The target here was a putative acyl-CoA-binding protein from Neoptera, part of a family that carries long-chain acyl-CoA esters inside cells. The binder was an antibody Fv, with heavy chain HC and light chain LC. Residues are numbered straight along each chain as shown, not by an antibody scheme.

Target sequence: MHVITLKEKFRWAAENVKNLKEKPNEDELLEIYALYKQAEFGDCNNPQPNFLDFIGIAKWLSWNSKKGLPSENAMEEYIKHTEAIVKKYGLKE

Starting binder: VH: EVKLVESGGGLVQPGGSLKLSCATSGFTLSKASMYWVRQNSEKRLEWVAFIEKDEGRTFYADIVKGRFTISRDNAKNTLYLQMSRLKSEDTAMYYCTRTTLVMNDDGDLKTVLDDWGQGTLVTVSA VL: DIQMTQTTSSLSASLGDRVTISCRASQDIDNFLNWYQQKPDGTVKLLIFYASNLESGVPSRFSGSGSGTDYSLTISNLEQEDIATYFCQQSYSIFATFGGGTKLEIL

The predicted pose of the binder on its target:
């Protein structure tokens, strides 16, 4: 009997967010982006982007807000947030 | 059902002023970054003004700096472009647009100009 | 500023044809390239983002490709509704700049 691993659930969640009926709002997207980056790459070590690059700063700040969060915990939070997003917006057929 | 409707265009003499409006619905204006983009008679598109979400900064293309002011009234869901000292080269169709984030196939976030109004025509002629 | 060039300003084709519209950037933009469709009535909508990603609700006969400085929009199996002007736009720099547009007419 195969037990579904955390990594398998994480990968499935990542596939589902690509197949939504409607686009999530910017805050929802930045949250799951940050959790994805923390899960895959750990703490952000990139320098802060140019202050005029407001989207780059938002992405950088969001990822940095997860500093110290272990990969497995970031995966768990990512799955939780993506499940809520799927419930709110629905999946394409 | 995002909706953007521009108004306030018209015929104006050089040196004159106009205030354009963009009525918005289907999203929270205070949480959106917005552009004014214009299209001239040669069909070229160029950005003229930008306002960040969350009461953020305003930015202007060099060719309009000091003459145009972007602003918004979040309670009325309306974006504005105050234009002054208008020149013949300011003749264009003026669009308001919303910048949004979309997720690409690799799970990264990218900026797009996802929503466009129908435009309002400004003609600057002697 | 990053300059975007669409050397073909207009293009004629027949229904069912495959057409390719080119866009060149003045520097490497690392696939930060979007495509927009402007219908004859002036309405504009996003087709492709990040060079090759299809926007939700856009027909699969539209596709994007390219890298570095050179990008293309391909429309296969051309339909009457595809009469429009197509613009590329770079999102590499902080502020958007657009190509000059390519008007597509169907014979």
């Amino acid at each position: 009997m195969h037990v579904i691993t955390l990594k398998e659930k994480f990968r499935w969640a990542a596939e589902n967010v690509k197949n939504l009926k409607e686009k999530p709002n910017e805050d929802e997207l930045l949250e799951i982006y940050a959790l994805y980056k923390q899960a895959e790459f750990g703490d952000c070590n990139n320098p802060q982007p140019n202050f005029l690059d407001f989207i780059g700063i938002a992405k950088w700040l969001s990822w940095n807000s997860k500093k110290g969060l272990p990969s497995e915990n970031a995966m768990e939070e990512y799955i939780k947030h993506t499940e809520a997003i799927v419930k709110k917006y629905g999946l394409k057929e | 059902e995002v909706k953007l409707v521009e108004s306030g265009g018209g015929l104006v003499q050089p040196g004159g002023s106009l205030k354009l409006s963009c009525a918005t619905s289907g999203f929270t204006l205070s949480k959106a970054s917005m552009y004014w983009v214009r299209q001239n008679s040669e069909k070229r598109l160029e950005w003229v003004a930008f306002i960040e979400k969350d009461e953020g900064r305003t930015f202007y293309a060099d060719i309009v700096k000091g003459r145009f002011t972007i602003s918004r009234d979040n309670a009325k869901n309306t974006l504005y472009l105050q234009m002054s000292r208008l020149k013949s080269e300011d003749t264009a169709m003026y669009y308001c647009t919303r910048t949004t984030l979309v997720m690409n196939d690799d799970g990264d976030l990218k900026t797009v100009l996802d929503d466009w109004g129908q435009g309002t025509l400004v003609t600057v002629s002697a | 500023d990053i300059q975007m060039t669409q050397t073909t300003s207009s293009l004629s084709a027949s229904l069912g044809d495959r057409v390719t519209i080119s866009c060149r950037a003045s520097q490497d933009i690392d696939n930060f390239l979007n495509w927009y469709q402007q219908k004859p009535d002036g309405t504009v909508k996003l087709l492709i983002f990040y060079a090759s990603n299809l926007e939700s609700g856009v027909p699969s006969r539209f596709s994007g490709s390219g890298s570095g400085t050179d990008y293309s929009l391909t429309i296969s199996n051309l339909e009457q509704e595809d009469i429009a002007t197509y613009f590329c736009q770079q999102s590499y720099s902080i502020f958007a700049t657009f190509g000059g547009g390519t008007k597509l007419e169907i014979l």

In the starting model, the heavy chain made most of the contact. HC L109 packed against target L29, L30, Y33 and K59, and its backbone hydrogen-bonded to K59. HC D108 formed a salt bridge with the same lysine, and HC D114 and LC E55 both paired with target K23. HC F50 and E52 lay against target F54, HC L101 reached E26 and I55, and LC I94 touched L52 and D53. The structures are models and the outcomes are computed interface predictions; nobody measured binding. Each trial below was built on the baseline, meaning the best design up to that point.

The first trial combined three HC changes: V102→D, D105→Q and L109→V. V102 had only grazed target K23, D105 had sat near K18, and L109 had its leucine packing plus the K59 backbone bond. Scoring the trio suggested much poorer predicted binding, so the baseline stayed as it was. D102 did gain a salt bridge with K23, but V109 kept only Y33 and K59 and lost L29 and L30. Valine is smaller than leucine, so lost greasy contact is a plausible reason.

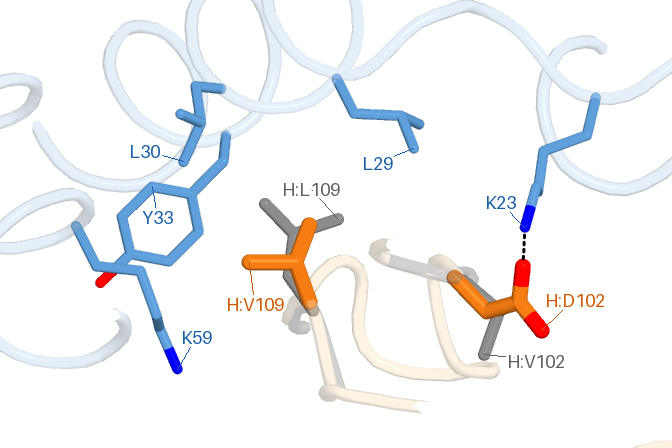
Close-up of HC L109→V and V102→D near target K23, L29, L30, Y33 and K59, with the old side chains gray, the new ones orange and the target's residues blue. Dashes in these pictures mark polar contacts in a single prediction; the text follows the consensus of the predictions, so the two can differ.

The next trial paired HC F50→Y with HC D106→T. F50 had packed on target F54, while D106 had only skimmed Y36. With these changes, binding was predicted to hold about steady, and the baseline was kept. Y50 touched F54 only lightly and T106 still just skimmed Y36, though HC M103 picked up L29. That gain may have offset the weaker F54 contact.

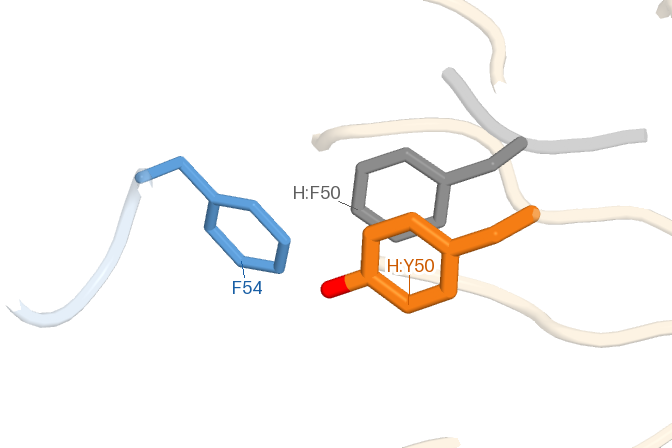
Close-up of HC F50→Y beside target F54.

Then came HC L101→Y, HC L109→F and LC S56→D. L101 had packed on target E26 and I55, L109 had its usual contacts, and S56 had hydrogen-bonded to K92. Introduced together, they were predicted to be a roughly neutral change for binding, so the baseline did not move. Y101 hydrogen-bonded to E26, F109 kept the leucine's contacts and added I55, and D56 formed a salt bridge with K92. Against that, HC R57 lost its hydrogen bond to the F51 backbone and HC F59 lost L52, so gains and losses may have cancelled out.

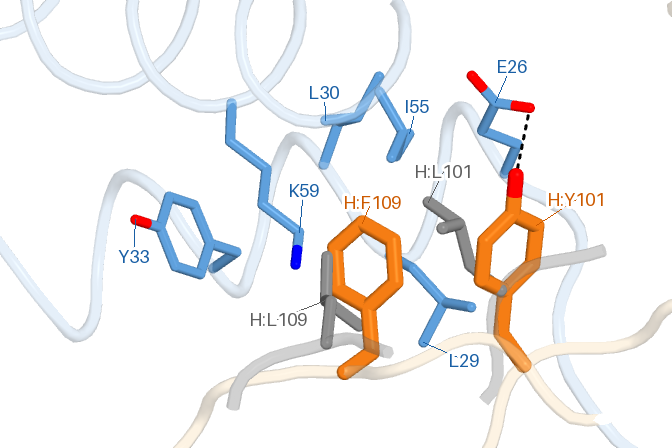
Close-up of HC L109→F and L101→Y with target E26, L29, L30, Y33, I55 and K59.

Another trial took HC F50→Y again, now with HC D108→L and HC L109→N. That altered the F54 contact, the salt bridge to K59 and the leucine packing all at once. Scoring this set suggested far poorer predicted binding, and the baseline stood. The model gave no trustworthy placement, so new contacts can't be read. Losing the acid opposite K59 and putting a polar side chain among leucines would both be expected to hurt.

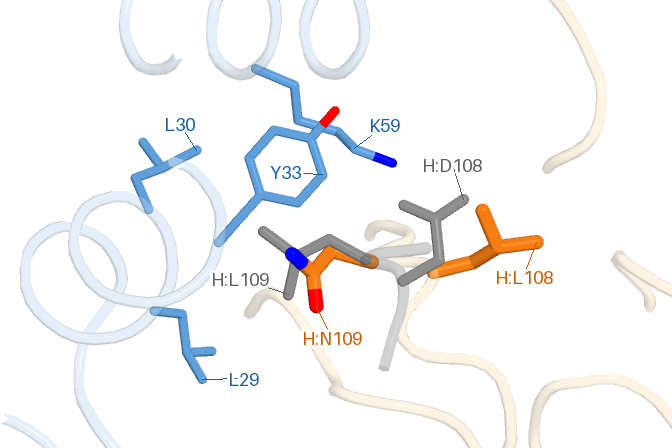
Close-up of HC L109→N and D108→L with target L29, L30, Y33 and K59.

The following trial made HC E52→N and HC L101→I. E52 had packed on target F54, and L101 on E26 and I55. With this pair, binding was predicted to improve, and the design became the new baseline. N52 still packed on F54, I101 added L29, and HC K53 now formed a salt bridge with E26. Removing a negative charge from the neighborhood of acidic E26 may have helped, but the two changes weren't separated.

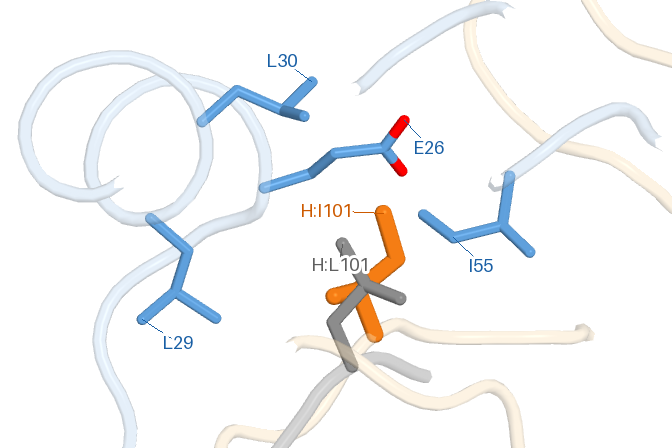
Close-up of HC L101→I with target E26, L29, L30 and I55.

Next, HC N52→E put the original glutamate back, alongside HC D105→P. N52 had packed on target F54, and the backbone of D105 had hydrogen-bonded to K18. Introduced into this binder, the pair was predicted to be a setback, so the baseline kept N52 and D105. Both listed contacts survived, and R57 even regained its bond to the F51 backbone. The contacts therefore don't explain the drop, although an extra acid near E26 remains a possible cause.

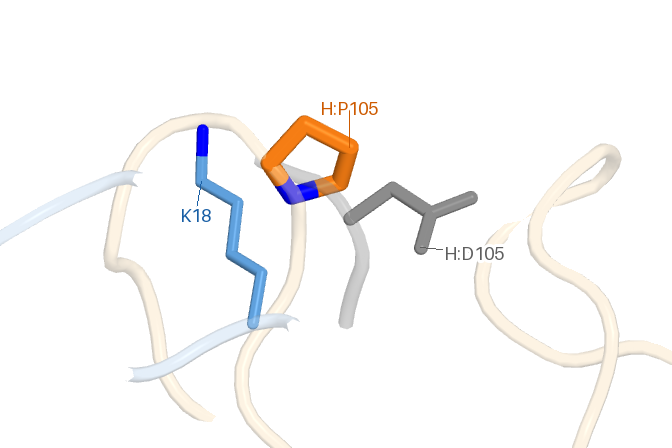
Close-up of HC D105→P beside target K18.

After that, HC T58→K, T100→S and D106→P were tried together. None of the three old residues had a steady target contact. Scoring them suggested better predicted binding, and all three were carried into the new baseline. P106 now packed on target A14, K18 and Y36, S100 only grazed K23, and K58 still touched nothing steadily. Swapping a charged side chain for a compact nonpolar one probably suited that surface, though the bundle doesn't prove it.

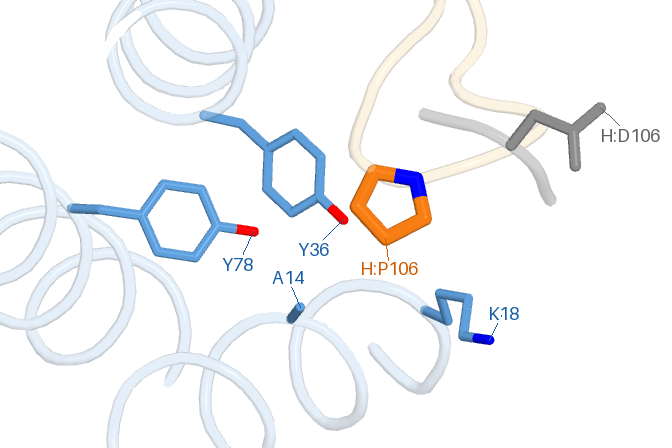
Close-up of HC D106→P with target A14, K18, Y36 and Y78, the old binder laid onto the new pose.

The next pair was HC I101→K and LC I94→L. I101 had packed on target E26, L29 and I55, and I94 on L52. With these changes, binding was predicted to weaken badly, and the baseline was retained. No reliable pose came back. A lysine could in principle pair with E26, but its charge is a poor match for L29 and I55.

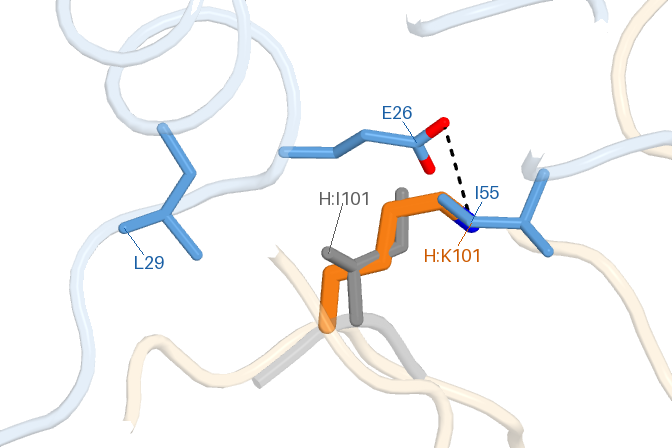
Close-up of HC I101→K with target E26, L29 and I55.

HC L109→V then returned, this time with HC T111→I. L109 still had its leucine, tyrosine and K59 contacts, and T111 packed on target I55. Introduced together, they were predicted to be a severe setback for binding; the baseline was unchanged. V109 reached only I55 and K59 and lost its backbone bond, while I111 stayed on I55. The smaller side chain again left L29 and L30 without their partner at 109, which may be the main loss.

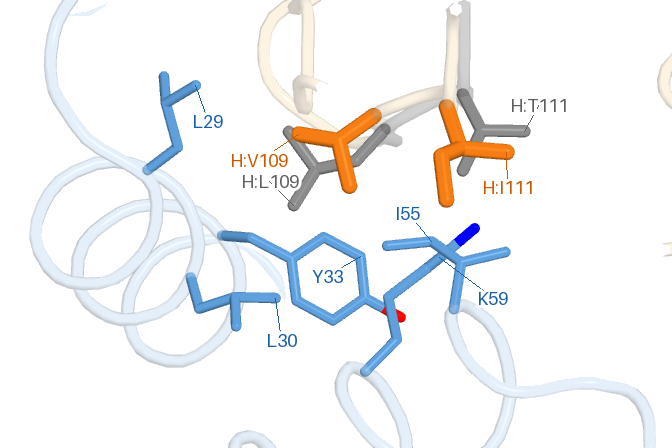
Close-up of HC L109→V and T111→I with target L29, L30, Y33, I55 and K59.

Another trial combined HC S100→D, LC S56→L and LC I94→L. S100 had grazed target K23, S56 had grazed K21 and K92, and I94 had packed on L52. Scoring the set suggested poorer predicted binding, so the baseline held. D100 gained a salt bridge with K23, L94 kept L52, and L56 lay against K21 and E22. A greasy side chain among charged residues is a likely weak point.

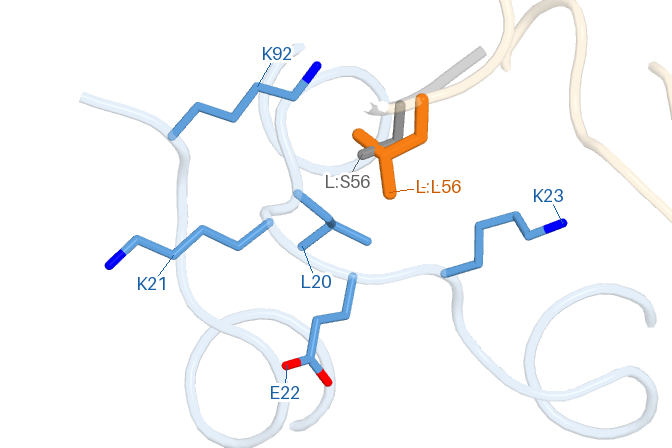
Close-up of LC S56→L with target L20, K21, E22, K23 and K92.

Next up were HC F50→Y, HC D108→V and LC I94→W. F50 had packed on target F54, D108 had bridged to K59, and I94 had packed on L52. With these, binding was predicted to weaken greatly, and the baseline stayed put. Y50 kept F54 and W94 covered both L52 and D53, but V108 only brushed Y33. The likeliest reason is that valine can't replace the aspartate's charge pairing with K59.

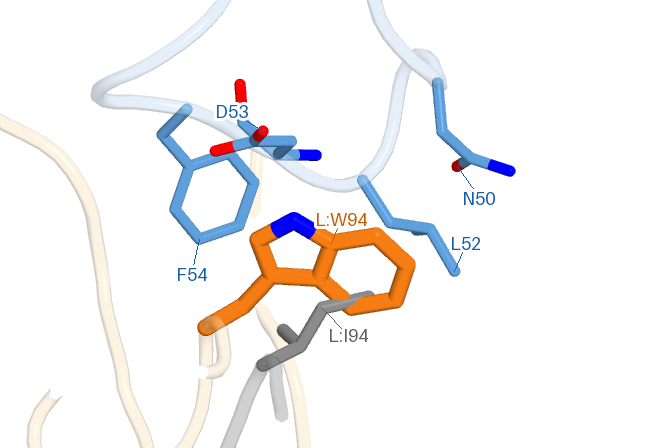
Close-up of LC I94→W with target N50, L52, D53 and F54.

HC G107→P, HC T111→S and LC S56→E followed. G107 had skimmed target Y33, Y36 and K37, T111 had packed on I55, and S56 had grazed K21 and K92. Introduced into this binder, the trio was predicted to be a large setback, and the baseline was not replaced. Yet P107 packed on all three of its neighbors, E56 bridged to K92 and HC D105 bridged to K18. S111 did lose most of its contact with I55, but that seems too small to account for the result, which stays largely unexplained.

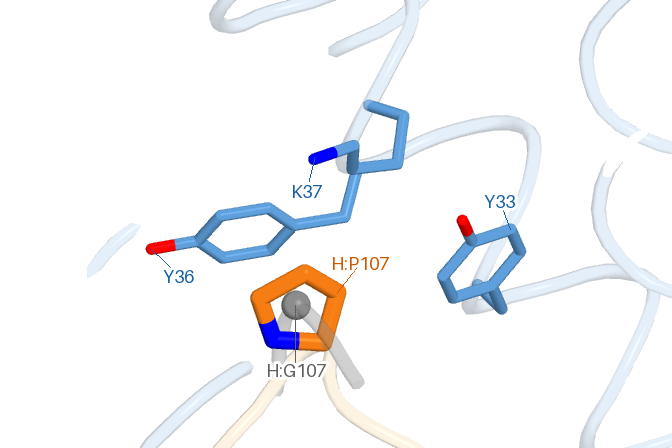
Close-up of HC G107→P with target Y33, Y36 and K37.

Then HC R57→I, D108→R and L109→I were made together. R57 had hydrogen-bonded to the target's F51 backbone, D108 had bridged to K59, and L109 had its usual packing. Scoring them suggested much poorer predicted binding, and the baseline remained. The model couldn't place the interface reliably. Arginine facing K59 would swap attraction for repulsion, which is a reasonable suspect.

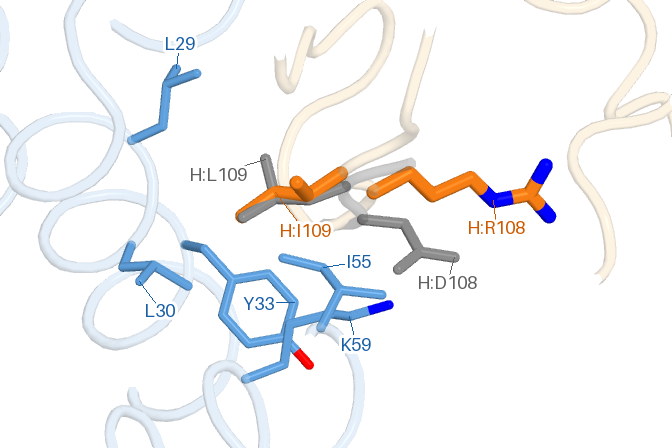
Close-up of HC L109→I and D108→R with target L29, L30, Y33, I55 and K59.

A related trial used HC K53→V, D108→G and L109→I. K53 had bridged to target E26 and D108 to K59, with L109 packed as before. With this set, binding was predicted to weaken severely, so the baseline carried on. Again there was no dependable pose. Both V53 and G108 lack the charge needed for those salt bridges, which probably contributed.

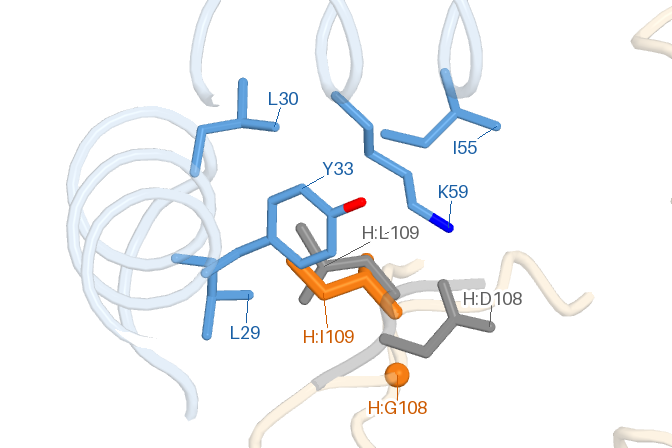
Close-up of HC L109→I and D108→G with target L29, L30, Y33, I55 and K59.

HC T99→N, HC D114→E and LC F32→N came next. D114 had bridged to target K23, while T99 and F32 had no steady target contact. Introduced together, they were predicted to be an improvement for binding, and the design became the baseline. E114 kept the K23 bridge, as expected for another acid. R57 now packed on F51 instead of bonding to its backbone, and L52 was covered by LC F95 rather than I94. These shifts don't clearly explain the gain.

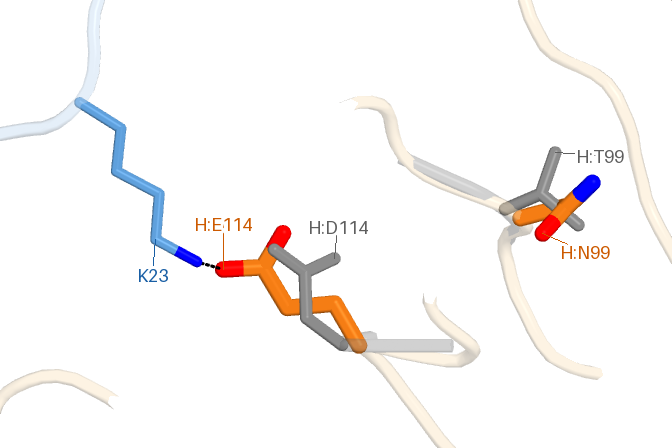
Close-up of HC D114→E and T99→N near target K23.

That design was the overall best, with predicted binding far better than the start: VH: EVKLVESGGGLVQPGGSLKLSCATSGFTLSKASMYWVRQNSEKRLEWVAFINKDEGRKFYADIVKGRFTISRDNAKNTLYLQMSRLKSEDTAMYYCTRNSIVMNDPGDLKTVLEDWGQGTLVTVSA VL: DIQMTQTTSSLSASLGDRVTISCRASQDIDNNLNWYQQKPDGTVKLLIFYASNLESGVPSRFSGSGSGTDYSLTISNLEQEDIATYFCQQSYSIFATFGGGTKLEIL

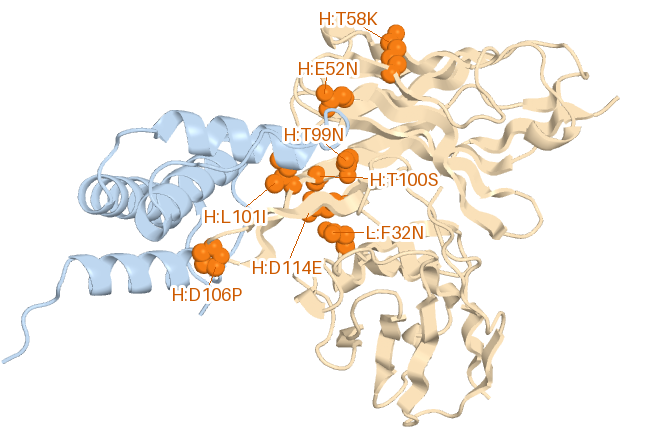
The whole final complex, target pale blue and binder pale orange, with side chains that differ from the start shown as orange spheres.

So what does this target seem to want? The predictions favor a large hydrophobic side chain at HC 109 to fill the patch around target L29, L30 and Y33. Leucine was kept and phenylalanine looked neutral in its bundle, while every set with valine, isoleucine or asparagine there fell far behind. Next to it, HC 108 should stay aspartate to pair with K59: sets with leucine, valine, arginine or glycine all did much worse, though always alongside other changes.

HC 101 favors an uncharged side chain that can pack by E26 and I55. Isoleucine was in the winning design and tyrosine was tolerated, but lysine came with a large loss. HC 114 wants an acid for K23, and HC 53 a lysine for E26. Asparagine at HC 52 and proline at HC 106 both arrived in improved sets, so they're sensible to keep, if not individually proven. Phenylalanine at HC 50 is the safe choice against F54, as tyrosine never showed a benefit.

On the light chain, I'd avoid leucine at 56, beside the target's charged K21, E22 and K92. An acid there can reach K92, but neither set containing one improved. That's the wider lesson: an added salt bridge didn't reliably mean better predicted binding, especially when the packing at HC 109 or the charge at HC 108 was given up to get it.